User: The target is an SRPBCC domain-containing protein from Sphingomonadales.

Target sequence: MSMFLEENDTILHAAPPKVWAALTRFDAYERWNPFVRISGPLEQGALVAYSFRMKSNKPRFFTIDARITALEPQRCVTFRFGFGGLMSFEESYCVEPVPVGSRMVHSFRCTGLLSGLKLRRMRQNFSKMLEITDRLFQRHLTPARPPLPKKRPRKGFRPNA

Starting nanobody, numbered sequentially along the chain: QVQLVESGGGLVQPGGSLRLSCAASGFPLSDTSNTWVRQAPGKGPEWIAVILPDGETFRTDSTKGRFTISRDNAKNTLYLQMTSLKPEDTALYYCAKNSGVDEEDLYRGPGTQVTVSS

Predicted structure:
């Protein structure tokens, strides 16, 4: 029974294979993902170490086992972790082609037996985390702006040497 | 290695209170999510409460707020404070290191028996 789904939809100026390579290169997550680190095999049904922190300015991550519950290469990956029968979370990245590159839908789904004010606060926190993460991922995929080219020295121009 | 040992159970009259303890060794409780679970005879496991690494807690509605999970990081000990106990709370109570994935993958202790009877 789903309690909530928070999604963020982002247009990325990179083709789906490049987006997918970045999403699945877990050892590079520290370059763009302020909240999540992943370590383990990229396989359907595999266990991975899923490390998270709630605030990007805190150094400490907390690690839990998660399972890759859906893996469609170059399309979707889903990580599931939970807390017994009380609640579980699924984080998904789904990528599809669009004319300018890719559309990525990044989501957190919570299933369980929560209600009231804690639920509302949790939804807000996940919504913020999605927005921050995806903006940074978008920057990560954007090529660095090349420096302005230096003027080429003119051939007839000789500094006094 | 990883070890969880529960204590504090026993026989208590309806309306009474108990505090269950779970001493953990081999890992710091503050690095993981930890739960209390109970199992009555002939029934499946029932999840009572969870405490997250950051100290946030969640609990089942079935106990109507009578049970509170807490953690003492210095003693590496998990607690369940139970109040207003009822006969239907009679069960084996155990703590578990939450693995994060399947309910069957929980690493748990042997449990402590709570019996609520006049």
């Amino acid at each position: 029974m789903s309690m909530f789904l928070e999604e963020n939809d982002t247009i990325l100026h990179a083709a789906p294979p490049k987006v997918w390579a970045a999403l699945t290169r877990f050892d590079a997550y520290e370059r763009w993902n302020p909240f999540v680190r992943i370590s383990g095999p990229l396989e359907q049904g595999a266990l991975v170490a899923y490390s998270f922190r709630m605030k990007s300015n805190k150094p400490r991550f907390f690690t839990i086992d998660a399972r890759i519950t859906a893996l469609e290469p170059q399309r979707c990956v889903t990580f599931r972790f939970g807390f017994g029968g009380l609640m579980s979370f699924e984080e998904s990245y789904c990528v599809e082609p669009v004319p300018v590159g890719s559309r990525m839908v990044h989501s957190f789904r919570c299933t369980g037996l929560l209600s009231g004010l804690k639920l509302r606060r949790m939804r807000q926190n996940f919504s913020k985390m999605l927005e921050i993460t995806d903006r940074l991922f978008q920057r990560h995929l954007t090529p660095a702006r090349p420096p302005l080219p230096k003027k080429r020295p003119r051939k007839g121009f000789r500094p006094n040497a | 290695q990883v070890q969880l040992v529960e204590s504090g159970g026993g026989l208590v009259q309806p309306g009474g209170s108990l505090r269950l303890s779970c001493a953990a060794s081999g890992f710091p409780l503050s690095d993981t999510s930890n739960t209390w679970v109970r199992q009555a005879p002939g029934k499946g496991p029932e999840w009572i409460a969870v405490i997250l690494p950051d100290g946030e807690t969640f609990r089942t509605d079935s106990t109507k707020g009578r049970f509170t999970i807490s953690r003492d990081n210095a003693k590496n000990t998990l607690y369940l404070q139970m109040t207003s106990l009822k006969p239907e709370d009679t069960a084996l109570y155990y703590c578990a290191k939450n693995s994060g994935v399947d309910e069957e993958d929980l690493y748990r202790g042997p449990g402590t028996q709570v019996t609520v009877s006049s």

Model: All structures and binding outcomes here are computed predictions, not measurements.

User: Can you tell me whether P53A/G100F/V101K makes the nanobody a weaker binder?

Model: Yes, it is predicted to be far weaker. Originally, binder Pro53 rests against target Phe62, Gly100 shares a backbone hydrogen bond with target Gly82, and Val101 touches target Asp65 and Ala66. The variant cannot be placed reliably. Phenylalanine may crowd the backbone pairing, but no mutation is tested alone. The starting sequence remains the working design.

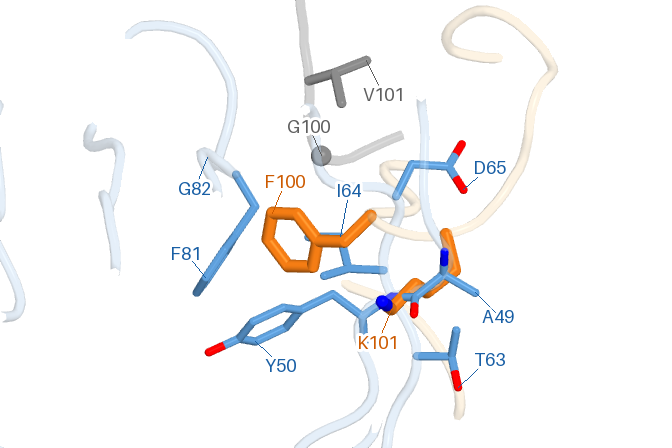
G100F/V101K overlaid on the earlier pose, with old side chains gray, new ones orange and target residues, including Asp65 and Gly82, blue. Each close-up shows one of several predicted models, with close polar atoms joined by dashes; the discussion ignores those that don't recur across predictions.

User: Is E56D/V101W/D105Q worse at binding than the working design?

Model: Yes, far worse in the prediction, with no dependable binding mode. Shortening binder Glu56 could break its salt bridge to target Lys118, and tryptophan may be too large to replace Val101. Binder Asp105 has no stable contact to lose.

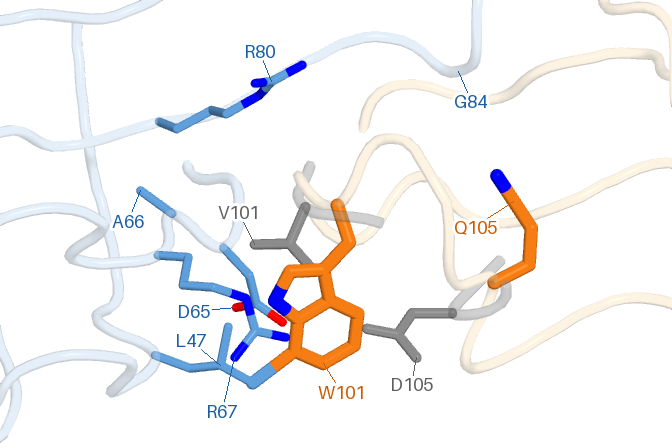
V101W/D105Q with target Leu47, Asp65, Ala66 and Arg67.

User: Briefly: F58Y/N98R/D102S and binding?

Model: Predicted to impair it severely, leaving the placement uncertain. Binder Phe58 lies among target Met87, Leu114, Lys118 and Met122, a largely greasy patch that may resist a hydroxyl. Binder Asn98 hydrogen-bonds to the backbone of target Gly82 and Gly84, where arginine may not fit. Binder Asp102 has no regular partner.

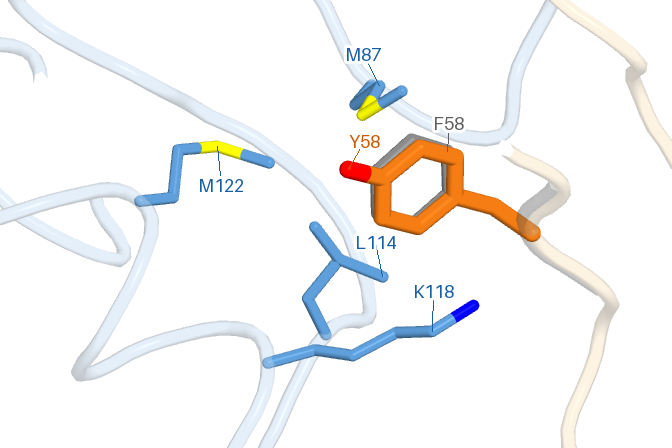
F58Y overlaid on the earlier pose, with target Met87, Leu114, Lys118 and Met122.

User: Is L52M/P53Y/S99W a stronger or weaker binder than the working design?

Model: Much weaker, as modelled. Binder Leu52 and Pro53 normally meet target Phe83 and Phe62, respectively, while Ser99 pairs its backbone with target Asp65. No convincing complex forms, perhaps because the new aromatic rings need too much room.

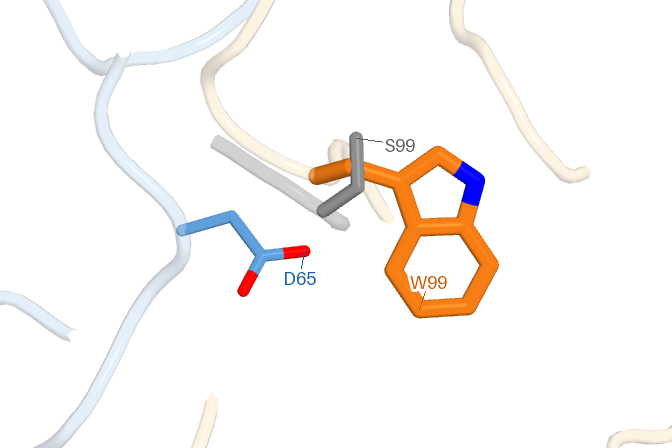
S99W with target Asp65.

User: Does S33A/S99T weaken binding?

Model: Not weaker, just about equivalent in the prediction, so it is not carried forward. Binder Ala33 touches target Phe83 as serine does, and Thr99 keeps the backbone bond to target Asp65. These modest swaps seem tolerated, although binder Asn98 loses its bond to target Gly84.

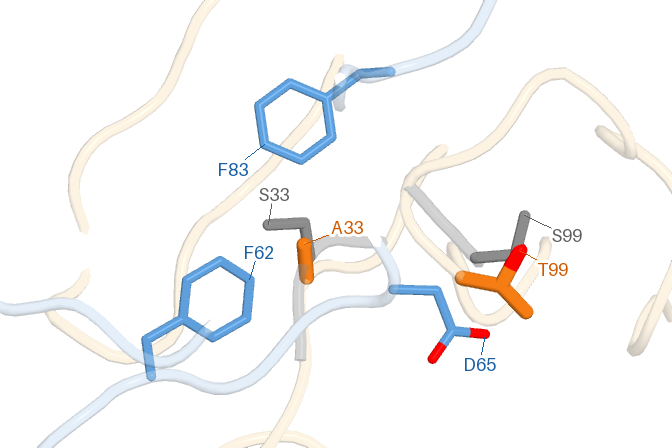
S33A/S99T with target Phe62, Asp65 and Phe83.

User: Does F58Y/G100A/L106A bind worse than the working design?

Model: Yes, it is computed to be far worse, with no reliable placement. Binder Leu106 has no lasting contact, so suspicion falls on the hydroxyl added at 58 and the methyl at 100. Even alanine might disturb the close approach to target Gly82, though the effects cannot be separated.

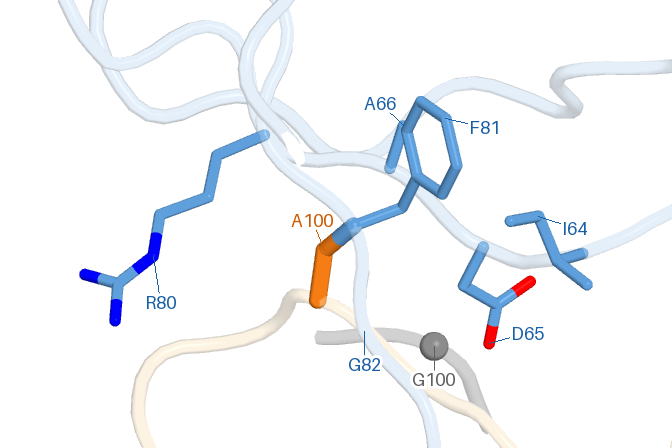
G100A with target Asp65, Phe81 and Gly82.

User: In short, what does V50L/G100Q/D102Y do to binding?

Model: It sharply impairs predicted binding. Binder Val50 originally touches target Phe83 and Leu86, but the variant's contacts are too uncertain to read. Losing binder Gly100 is again a plausible cause, since glycine permits tight approaches and unusual backbone angles.

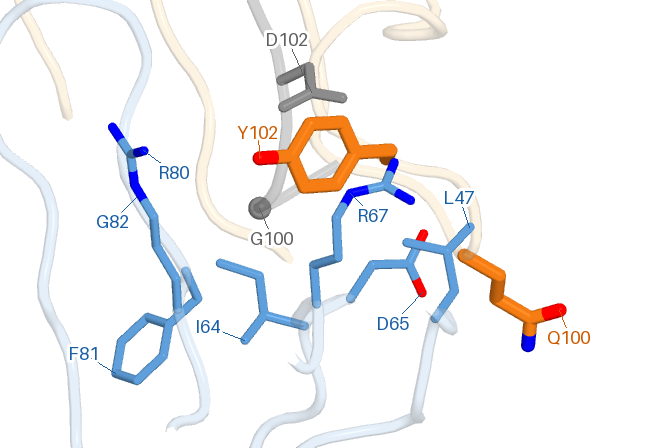
G100Q/D102Y overlaid on the earlier pose, with target Asp65, Arg67, Arg80 and Gly82.

User: Is V50D/S99I stronger or weaker than the working design?

Model: It is expected to be far weaker, and has no trustworthy docked position. Aspartate at binder position 50 would bury a charge beside target Phe83 and Leu86, which is usually costly. Isoleucine might also disturb the backbone pairing with target Asp65.

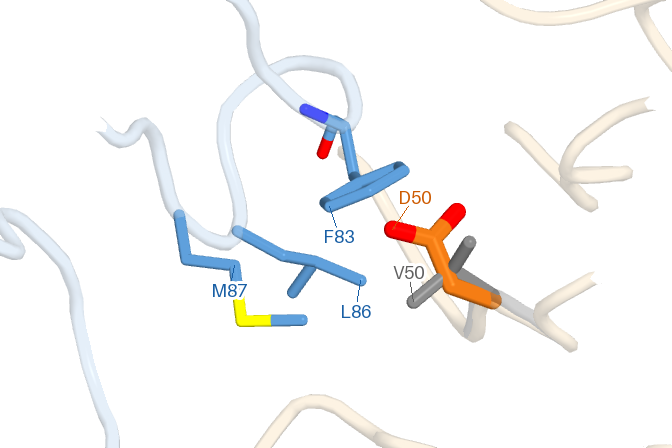
V50D overlaid on the earlier pose, with target Phe83, Leu86 and Met87.

User: I wonder whether V50L/P53M makes a weaker binder.

Model: Not weaker; predicted to be stronger, in fact, and it becomes the working design. Binder Leu50 keeps target Phe83 and trades Leu86 for Met87, which binder Leu52 now touches too. Binder Met53 reaches target Phe52 as well as Phe62. Longer, flexible hydrophobic side chains in CDR2 may fill this surface better. This also suggests that V50L alone does not explain the V50L/G100Q/D102Y result.

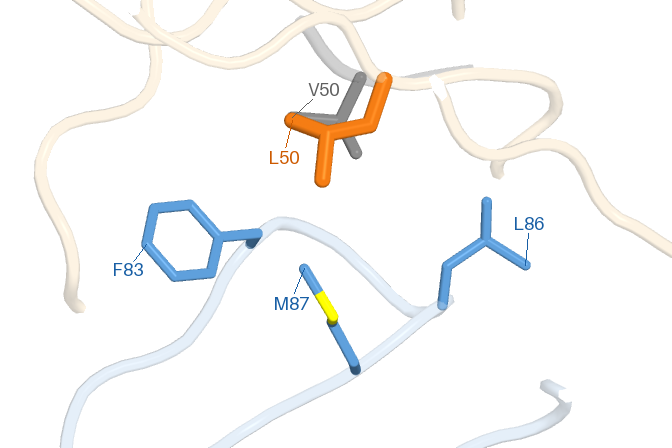
V50L with target Phe83, Leu86 and Met87.

User: Is M53Q/S99T/L106R worse at binding than this working design?

Model: No, it is modelled as better, and all three mutations are kept. Binder Gln53 retains target Phe62 but loses Phe52, and binder Leu52 lets go of target Met87. Thr99 preserves the backbone bond to target Asp65, while binder position 106 has no stable contact before or after. The contacts do not explain the gain.

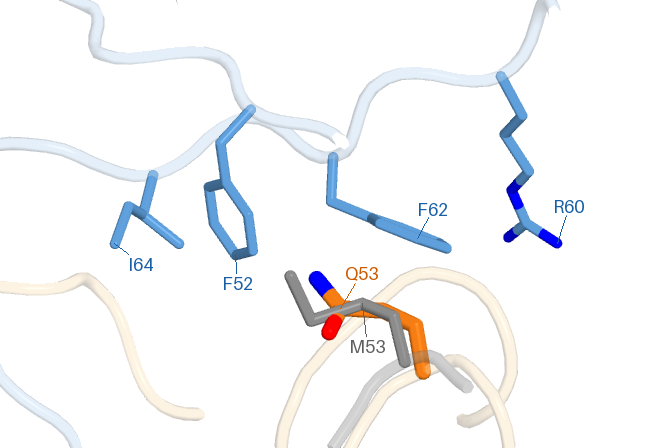
M53Q with target Phe52, Arg60, Phe62 and Ile64.

User: Briefly: T57Y/G100Y/E103Y and binding?

Model: A large predicted loss, without a credible complex. Binder Thr57 and Gly100 use their backbones to bond with target Lys118 and Gly82, respectively, while binder Glu103 has no steady partner. Every trial replacing Gly100 fares badly, suggesting there is no room for a side chain, although other mutations always accompany it.

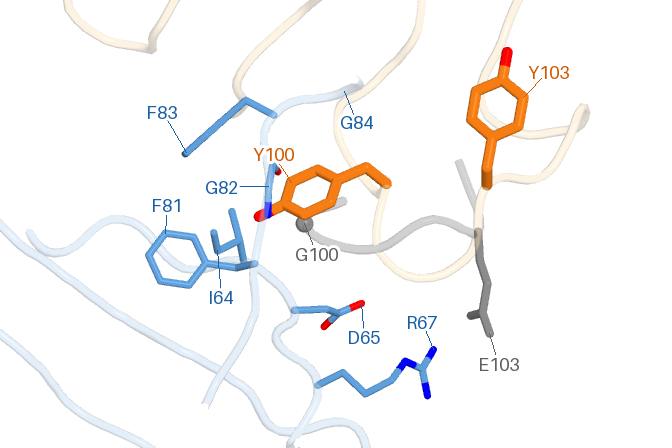
G100Y/E103Y overlaid on the earlier pose, with target Asp65, Arg67, Gly82 and Phe83.

User: Does L52Y/Q53Y/T99R bind more strongly or more weakly?

Model: Far more weakly, by prediction, and its position on the target is unresolved. The replaced residues meet target Phe83, Phe62 and Asp65. As with L52M/P53Y/S99W, bulk at these three binder positions may prevent a close fit.

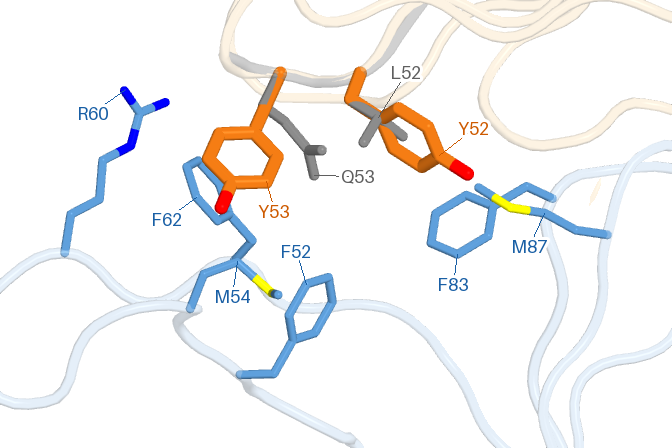
L52Y/Q53Y overlaid on the earlier pose, with target Phe52, Phe62, Phe83 and Met87.

User: Might N34M/D54F make the nanobody a weaker binder?

Model: No, predicted binding is about the same, and the working design stands. Neither binder Asn34 nor Asp54 has a regular contact. Met34 gains none, while binder Phe54 and Ser33 now touch target Phe62. The added contact brings no clear benefit.

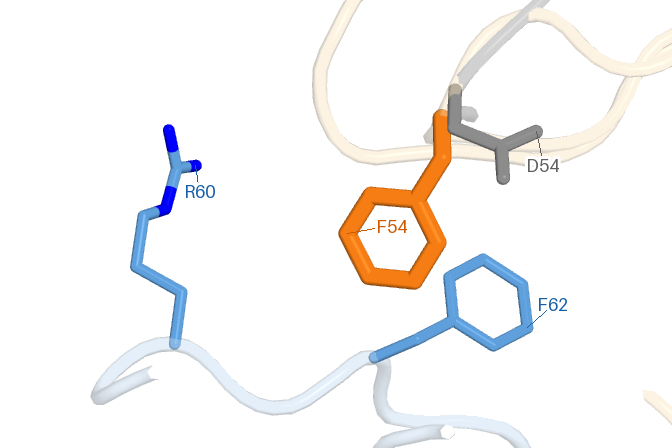
D54F with target Arg60 and Phe62.

User: Is S33A/D54F worse than the working design?

Model: Yes, it is predicted to bind worse and is dropped. Binder Ala33 keeps target Phe83, and Phe54 gains target Phe52, Met54 and Phe62, but binder Asn98 loses its bond to target Gly82. Both mutations appear in earlier neutral trials, so the cost may depend on their combination or the surrounding sequence.

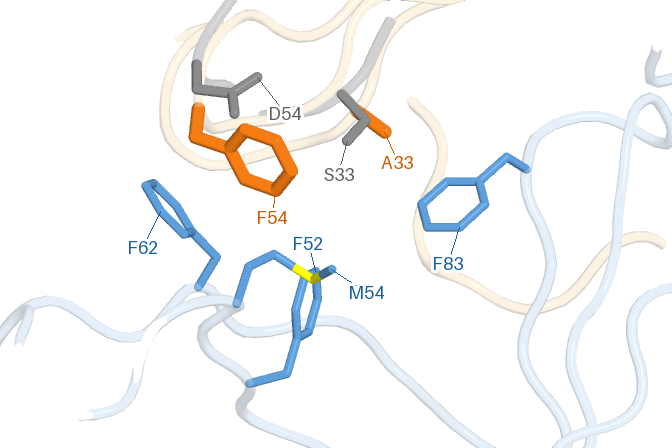
S33A/D54F with target Phe52, Met54, Phe62 and Phe83.

User: In brief: N98I/D105L and binding?

Model: Predicted to improve it, so both join the working design. Binder Ile98, in CDR3, gives up asparagine's hydrogen bonds to target Gly82 and Gly84 but stays against Phe83. A nonpolar side chain may suit that ring and cost less to bury. Binder Leu105, like the aspartate it replaces, has no persistent contact, though it could contribute indirectly.

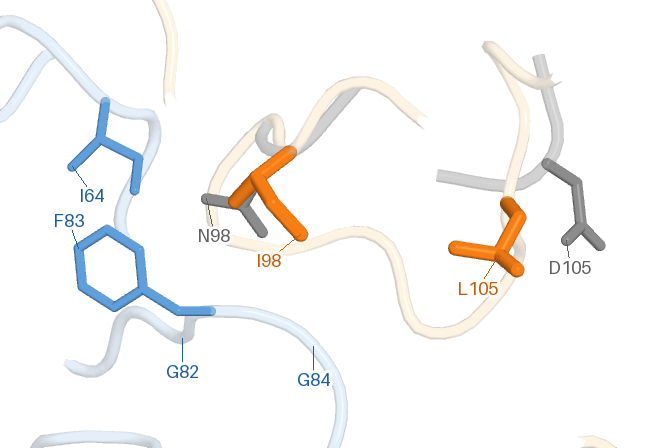
N98I/D105L with target Ile64, Gly82, Phe83 and Gly84.

User: Which design is best overall?

Model: V50L/P53Q/N98I/S99T/D105L/L106R, which has a confidently modelled interface and is predicted to bind far better than the start.

Its sequence: QVQLVESGGGLVQPGGSLRLSCAASGFPLSDTSNTWVRQAPGKGPEWIALILQDGETFRTDSTKGRFTISRDNAKNTLYLQMTSLKPEDTALYYCAKITGVDEELRYRGPGTQVTVSS

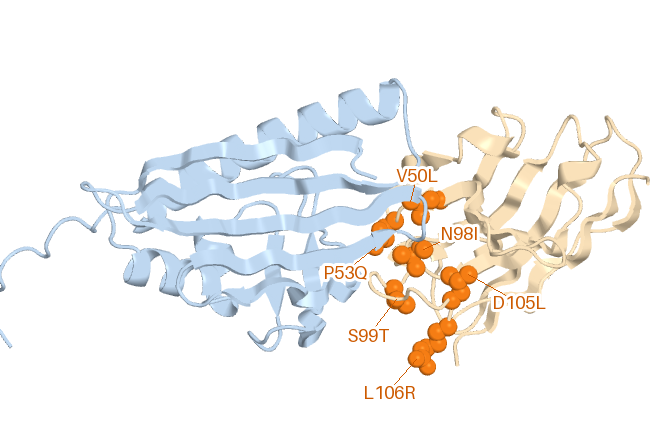
The final complex, with the target pale blue, the binder pale orange and side chains that differ from the start as orange spheres.

User: What does this target want from a binder?

Model: The predictions favor hydrophobic cover for target Phe83, Leu86 and Met87, supplied by binder Trp47, Leu50, Leu52, Phe58 and Ile98, with small Ser33 alongside. Target Phe62 accepts flexible methionine or glutamine at binder position 53.

In CDR3, they favor serine or threonine at 99 and glycine at 100, pairing backbones with target Asp65 and Gly82, followed by compact Val101. Polar contacts complete the interface: binder Ser30 and Asp31 with target Arg60, binder Thr57 with target Lys118, and binder Asp61 with target Ser115. The starting salt bridge from binder Glu56 is absent in the final model.

The predictions argue against replacing binder Gly100, or placing a charge at 50, tyrosine at 53 or 58, or bulky residues at 99 and 101. Each of these cautions is inferred from mutations made in combination.